User: The target is holo-[acyl-carrier-protein] synthase from Spirochaetia: MILGLGTDIVENKRIARIFKRHGRHFLERIFTEEEIEYCLSHQDPVPYLAARFAVKEAAVKALNIRERIGLLYRDIEVAGRVYGKKKLRLNGRAGDIAENLGVKHHHLSLTHSDDLSVAVVIFES

The starting design is a 64-residue minibinder: GVKVYEIRAGNVRVVYETEPTDDPDLVDLVIWVYKDGKEVPYVNLGVTEAEAKRLAEKQLAYFQ

Predicted starting complex, target first:
Amino acid sequence: MILGLGTDIVENKRIARIFKRHGRHFLERIFTEEEIEYCLSHQDPVPYLAARFAVKEAAVKALNIRERIGLLYRDIEVAGRVYGKKKLRLNGRAGDIAENLGVKHHHLSLTHSDDLSVAVVIFES
Amino acid sequence: GVKVYEIRAGNVRVVYETEPTDDPDLVDLVIWVYKDGKEVPYVNLGVTEAEAKRLAEKQLAYFQ
């Protein structure tokens, strides 16, 4: 049974401007170290960072979280090997909400172009 | 350009930044909440300046 569905679209340039202004400090508060290492391994990390930000926003929508106070972006993580399927990991408050809803399976798809990043998240029982 | 604001109550300090977008009615918002040696960001892309202020004030009130 599908318990939730979320999608998000992010303009890459808007993430680029925030990253330029704050540098790695911003990244460390939004992304996990694994996410940062993966994204920075690319010649242009911005589309990859924006796609992971879009995943976090899509997951919030899929959990029907209305108030994000106390929710950490880092608790919604895109994980996976270079040659493997991207996986969603939920920790902290996001993990607790998912468990209380009865989420057993996560589904994630993300993509980006030069200009835009898109994510879809589905939670199933 | 980027504007930076600071609001405080008790041991909570909220710094928020607004950056113009291509839409003259909207800004991109980053809020930093400082409490008890912790620093927590919130990002809201494409909000009015009035909404940016209201969101920052909600953060300040919540963490008291």
């Amino acid at each position: 049974m599908i318990l939730g569905l979320g999608t998000d679209i992010v303009e890459n340039k808007r993430i680029a401007r925030i990253f330029k202004r704050h540098g790695r400090h911003f990244l460390e508060r939004i992304f996990t170290e694994e996410e940062i290492e993966y994204c920075l391994s690319h010649q242009d990390p911005v589309p990859y960072l924006a796609a992971r930000f879009a995943v976090k926003e899509a997951a919030v929508k899929a959990l029907n979280i209305r108030e994000r106070i106390g929710l950490l972006y880092r608790d919604i993580e895109v994980a996976g090997r270079v040659y493997g399927k991207k996986k969603l990991r939920l920790n902290g408050r996001a993990g607790d909400i998912a468990e209380n809803l009865g989420v057993k399976h996560h589904h994630l798809s993300l993509t980006h172009s030069d200009d835009l990043s898109v994510a879809v998240v589905i939670f199933e029982s | 350009g980027v504007k930076v604001y600071e609001i405080r109550a008790g041991n909570v300090r909220v710094v928020y930044e607004t950056e113009p977008t291509d839409d003259p009615d909207l800004v991109d918002l980053v809020i930093w909440v400082y409490k008890d040696g912790k620093e927590v960001p919130y990002v809201n892309l494409g909000v009015t300046e009035a909404e940016a202020k209201r969101l920052a004030e909600k953060q300040l009130a919540y963490f008291q």

Where does it sit?

Advisor: Every structure and effect described here is computed by prediction, not measured. The site combines basic target residues (R14, R21, R29), hydrophobic ones (I18, F26, I30, F53) and the loop from E67 to L72. The binder meets them mainly with its strands. Each trial modifies the baseline, the best design so far.

User: What do V2Q and D28E do to the starting binder?

Advisor: They are predicted to impair binding severely. Binder V2 rests against target R21, and D28 forms a salt bridge with target R14. The variant cannot be placed reliably, so the cause stays open.

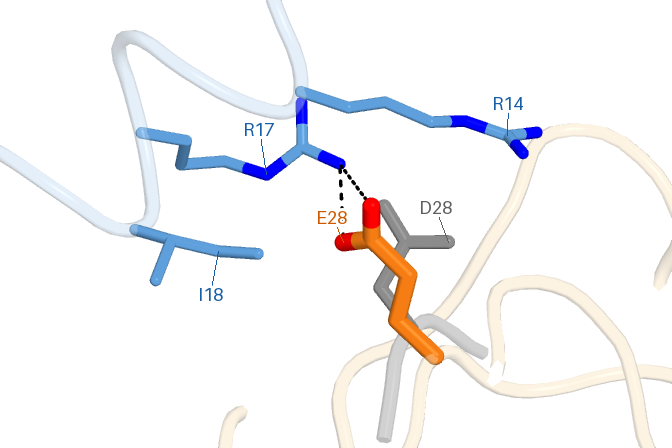
Binder substitution D28E, with the old side chain gray, the new one orange and target R14, R17 and I18 blue. In every panel, a dashed line is a polar contact in that particular model; the text goes by what most predictions agree on, which may be fewer bonds.

User: And P41Q with Y62I?

Advisor: The modelled interaction gets much weaker. Beforehand, P41 lies against target R29 and I30, and Y62 against target I69. Either substitution could disturb that packing, but no dependable structure shows how.

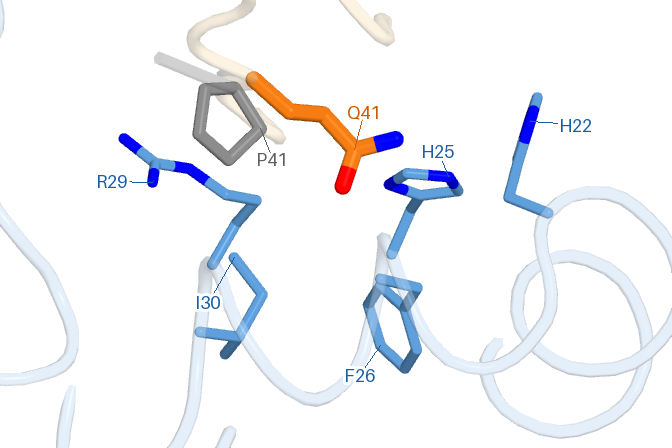
P41Q near target F26, R29 and I30.

User: What about E19Q and T21V?

Advisor: This is expected to be a much stronger binder, and it becomes the baseline. Q19 keeps touching target R17 but gives up the salt bridge to target R21, while V21 only grazes the target. Binder V30 and P41 gain packing with target H22 and F26 respectively, so a shifted fit may contribute.

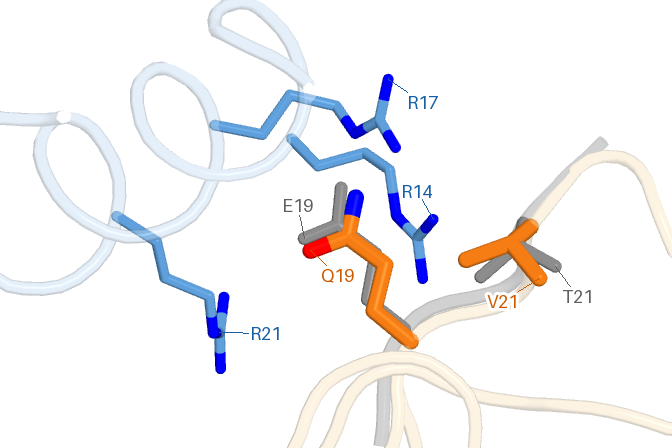
E19Q and T21V beside target R14, R17 and R21.

User: How do V21Q and R54Y compare with that?

Advisor: They are expected to hurt considerably. Binder position 21 stays peripheral, whereas Y54 loses the salt bridge R54 makes with target E67. Removing that charge pair is a plausible cause.

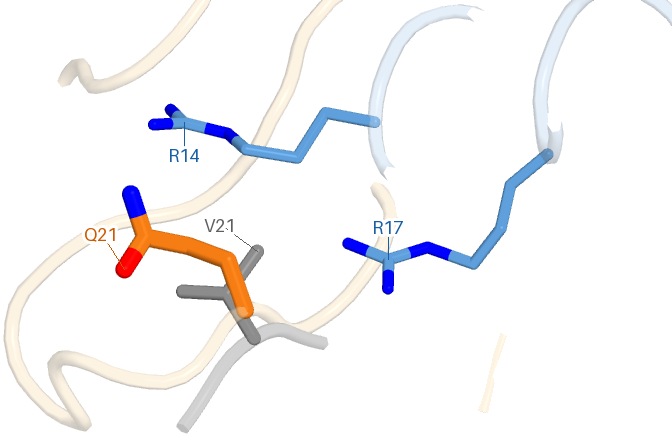
V21Q beside target R14 and R17.

User: Next, G46D and Q59R?

Advisor: Predicted binding is greatly impaired, even though D46 gains a salt bridge with target R14. R59 still touches target I69 but lacks the glutamine's hydrogen bonds to the backbone of target R68 and G70. Binder Y42 also loses contacts there, suggesting a loosened hold on the loop.

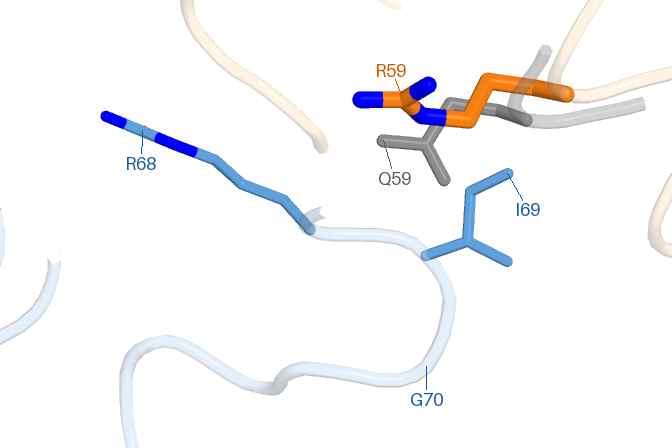
Q59R with target R68, I69 and G70.

User: What happens with E17T and G46A?

Advisor: A far weaker binder is expected. E17 pairs with target R21 and hydrogen bonds to target H22, while G46 skims target R14. Short, neutral threonine cannot form that salt bridge, though the variant's placement is too uncertain to interpret.

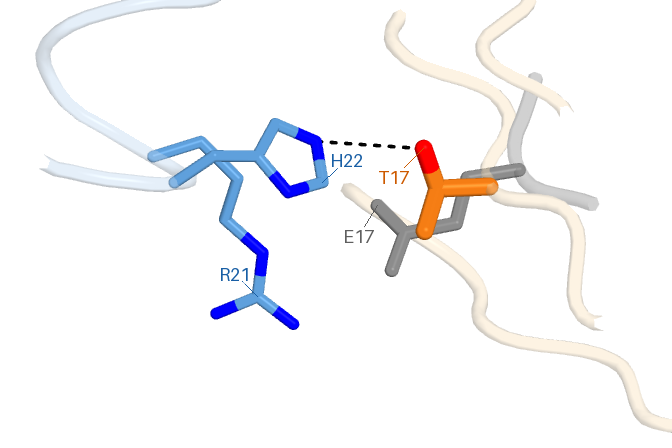
E17T with target R21 and H22.

User: And D28Y with E39D?

Advisor: The pair is predicted to impair binding heavily, leaving no trustworthy arrangement. Tyrosine removes the charge facing target R14, and aspartate shortens the side chain that hydrogen bonds to target H25. Either could matter.

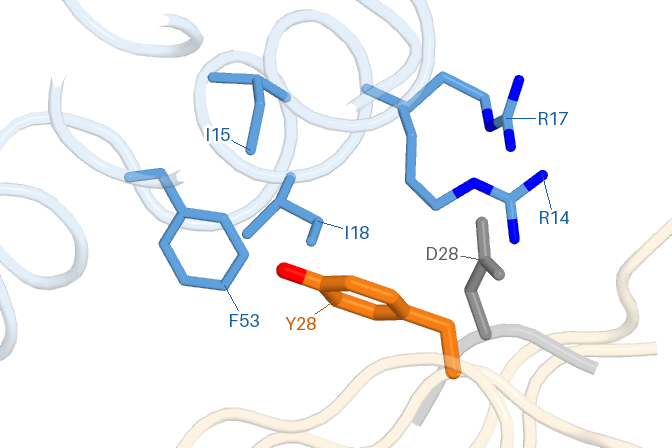
D28Y near target R14, I15 and I18.

User: Suppose E39D comes with E17F?

Advisor: Again the modelled interaction gets much weaker. Phenylalanine cannot reproduce the glutamate's polar contacts with target R21 and H22. With no reliable structure, and E39D never appearing alone, their shares are unknown.

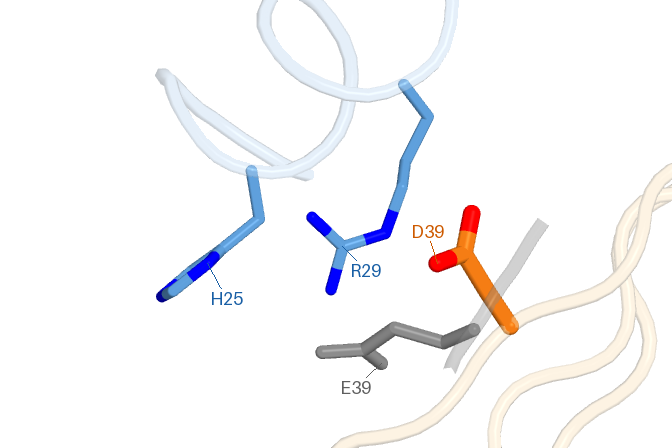
E39D with target H25 and R29.

User: What about V21T and Y42F?

Advisor: They are expected to hurt. T21 remains marginal. F42 keeps touching target G70 but loses the tyrosine's packing with target R68 and L71 and its hydrogen bonds to the target backbone at G70 and L71. Those contacts may matter in this baseline.

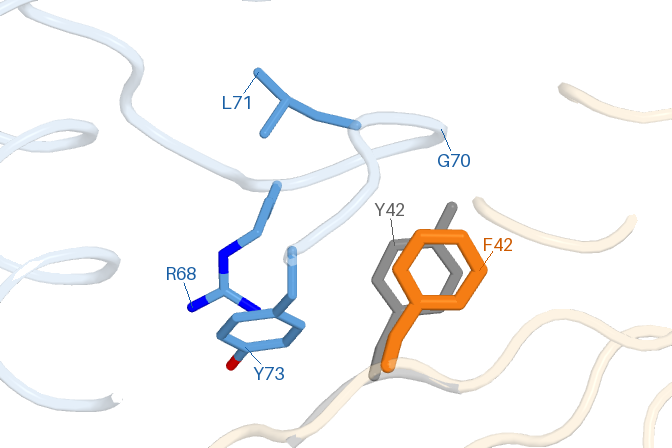
Y42F beside target R68, G70 and L71.

User: And R54M with K58R?

Advisor: This is expected to be a much weaker binder. Both original residues form salt bridges with target E67. R58 keeps its bridge but leaves target I69, and neutral M54 has no lasting contact. As with R54Y, losing the positive charge may be costly.

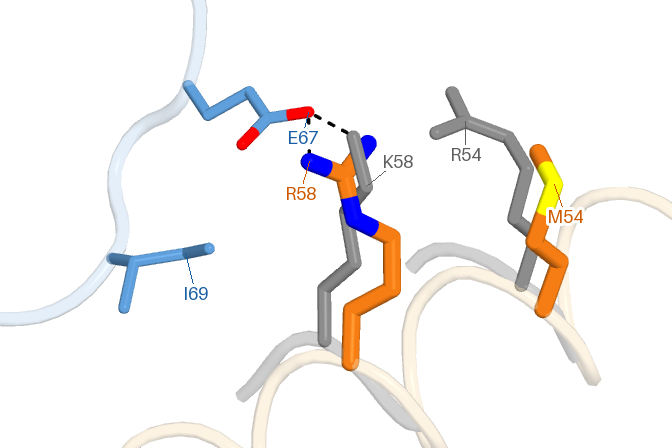
K58R and R54M with target E67 and I69.

User: How do P41A and F63Y fare?

Advisor: They are predicted to improve binding, and both join the baseline. The smaller A41 retains target R29 but leaves target F26 and I30, and Y63 only brushes target G70, where F63 packed. Elsewhere, binder D22 regains a salt bridge with target K13. These contacts do not clearly explain the gain.

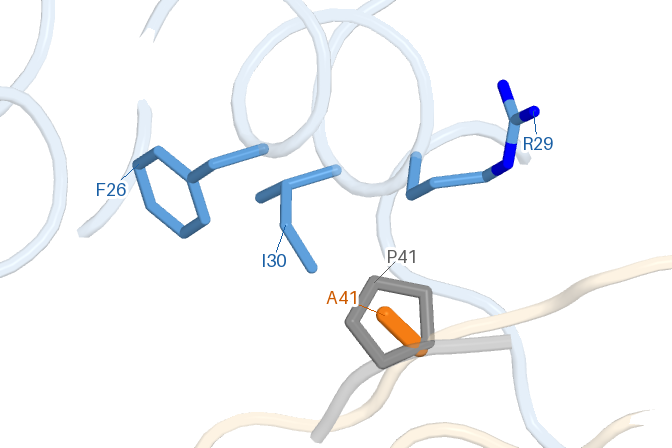
P41A near target F26, R29 and I30.

User: From there, V30L and Y42F?

Advisor: The modelled interaction is essentially unchanged, so the baseline stays. V30L moves that residue's packing from target I18 to H22. F42 covers target G70, L71 and L72 just as Y42 does. The tyrosine no longer hydrogen bonds to the loop in this baseline, which may make its hydroxyl dispensable.

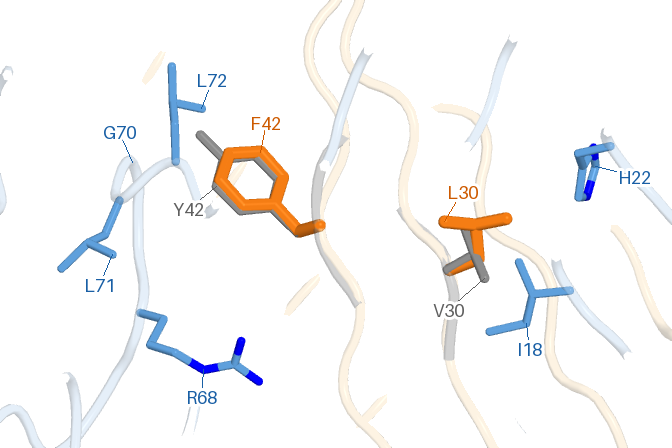
Y42F and V30L with target I18, H22, G70, L71 and L72.

User: What if Y42F comes with Q19E?

Advisor: Predicted binding holds level, and neither is kept. F42 again preserves the loop packing. E19 adds salt bridges to target R17 and R21 without evident benefit, perhaps because water competes for surface charges.

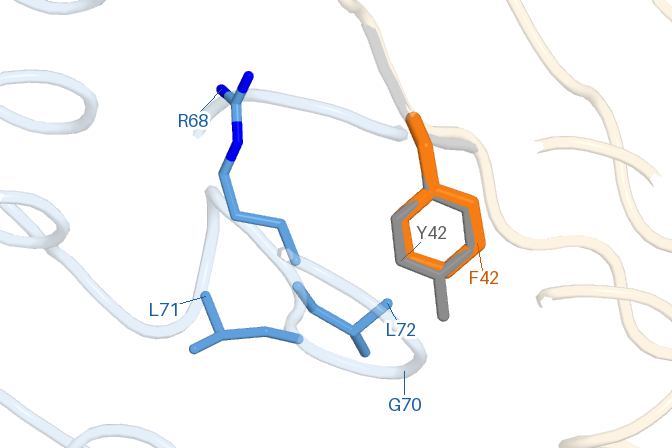
Y42F beside target G70, L71 and L72.

User: And V43I with Q59K?

Advisor: They are expected to hurt badly. I43 keeps target I30 and F53 and also reaches target F26. K59, however, loses the hydrogen bonds to the backbone of target R68 and G70, echoing Q59R. Glutamine's amide both donates and accepts hydrogen bonds, which may suit this loop.

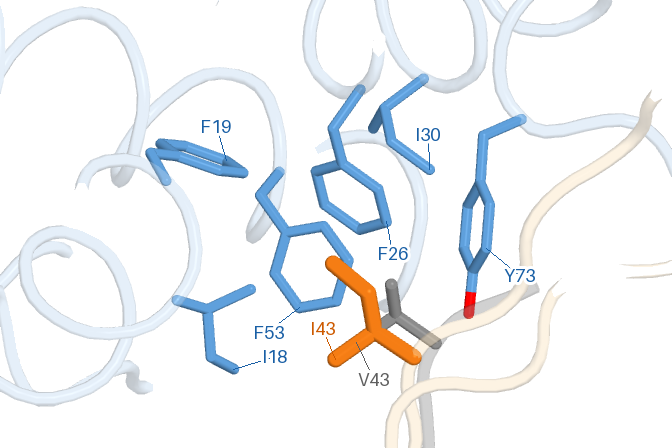
V43I among target F26, I30 and F53.

User: What about W32F with Q59K?

Advisor: The modelled interaction weakens sharply. W32 spans target H22, H25, F26 and R29, while the smaller F32 reaches only the histidines. K59 again lacks the backbone hydrogen bonds, so ring size cannot be singled out.

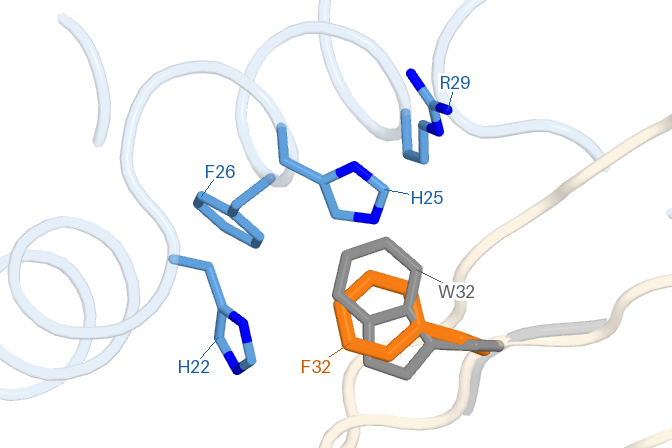
W32F with target H22, H25, F26 and R29.

User: Next, V2E and Y42W?

Advisor: A much weaker binder is expected, despite a new salt bridge from E2 to target R21. W42 trades target G70 and L72 for R68 and I69, and binder V43 loses target I30. The bulkier ring may displace their shared strand.

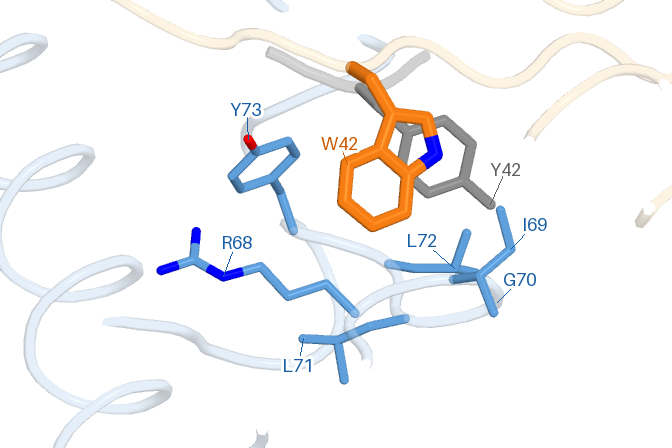
Y42W along target R68 to Y73.

User: And Q19L with K58E?

Advisor: They are predicted to impair binding. L19 stays against target R17 and adds a backbone hydrogen bond. E58 loses the salt bridge to target E67, and neighbouring Q59 loses its hydrogen bonds to the loop. Repulsion between the glutamates is a possible reason.

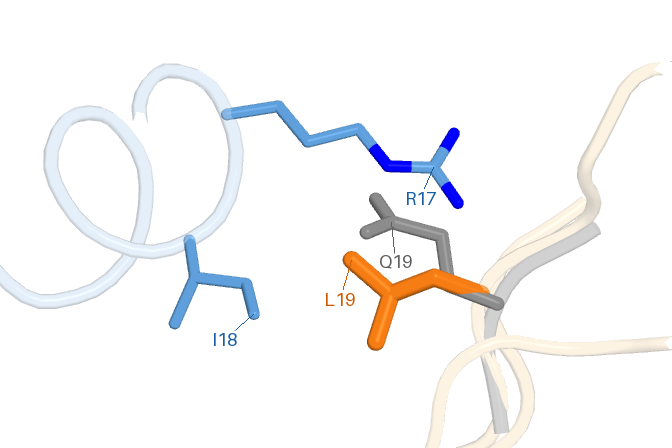
Q19L beside target R17 and I18.

User: What do V2W and N44Y do?

Advisor: They are expected to help, and both are kept. W2 retains target R21 and extends to target I18. Where N44 hardly reaches target R68, Y44 lies against it and hydrogen bonds to the target backbone at E67 and R68. Either larger side chain could supply the gain.

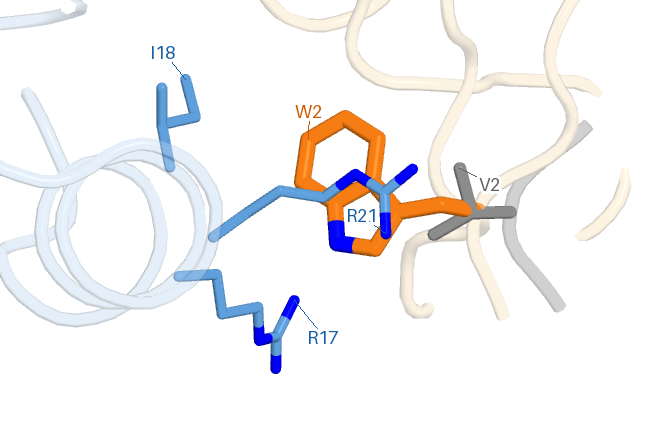
V2W with target R17, I18 and R21.

User: Which design is best overall?

Advisor: The one carrying V2W, E19Q, T21V, P41A, N44Y and F63Y. Its interface is confidently modelled, and it is expected to be a far stronger binder than the start: GWKVYEIRAGNVRVVYETQPVDDPDLVDLVIWVYKDGKEVAYVYLGVTEAEAKRLAEKQLAYYQ

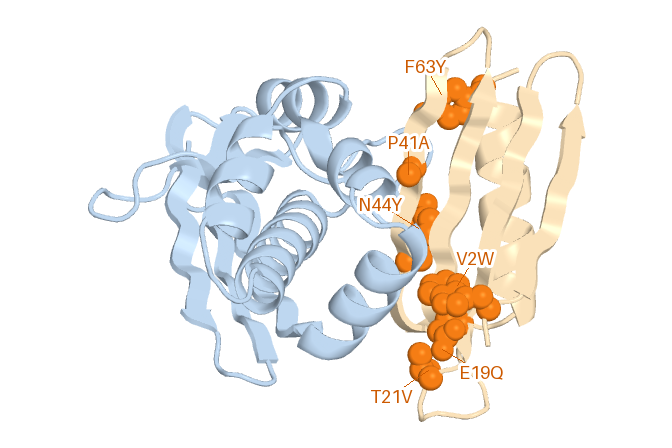
The final complex, with the target pale blue, the binder pale orange and side chains that differ from the start as orange spheres.

User: What does this target want from a binder?

Advisor: The predictions favor acidic residues facing the basic helices: binder E17 at target R21, D28 at target R14, and E39 at target H25 and R29. Hydrophobic packing comes from binder W2 and V30 on target I18, W32 on target H22, H25, F26 and R29, and V43 on target F26, I30 and F53. A small alanine is accommodated at binder position 41.

Along the target loop, they favor positive residues at binder positions 54 and 58 facing target E67, glutamine at 59 and tyrosine at 44 for hydrogen bonds to the backbone, and tyrosine at 42, where phenylalanine is tolerated in some settings.

They argue against removing those charges, placing lysine or arginine at binder position 59, shrinking W32 or enlarging Y42, and extra salt bridges do not reliably help. Because the substitutions come in pairs, each single-position preference remains an inference.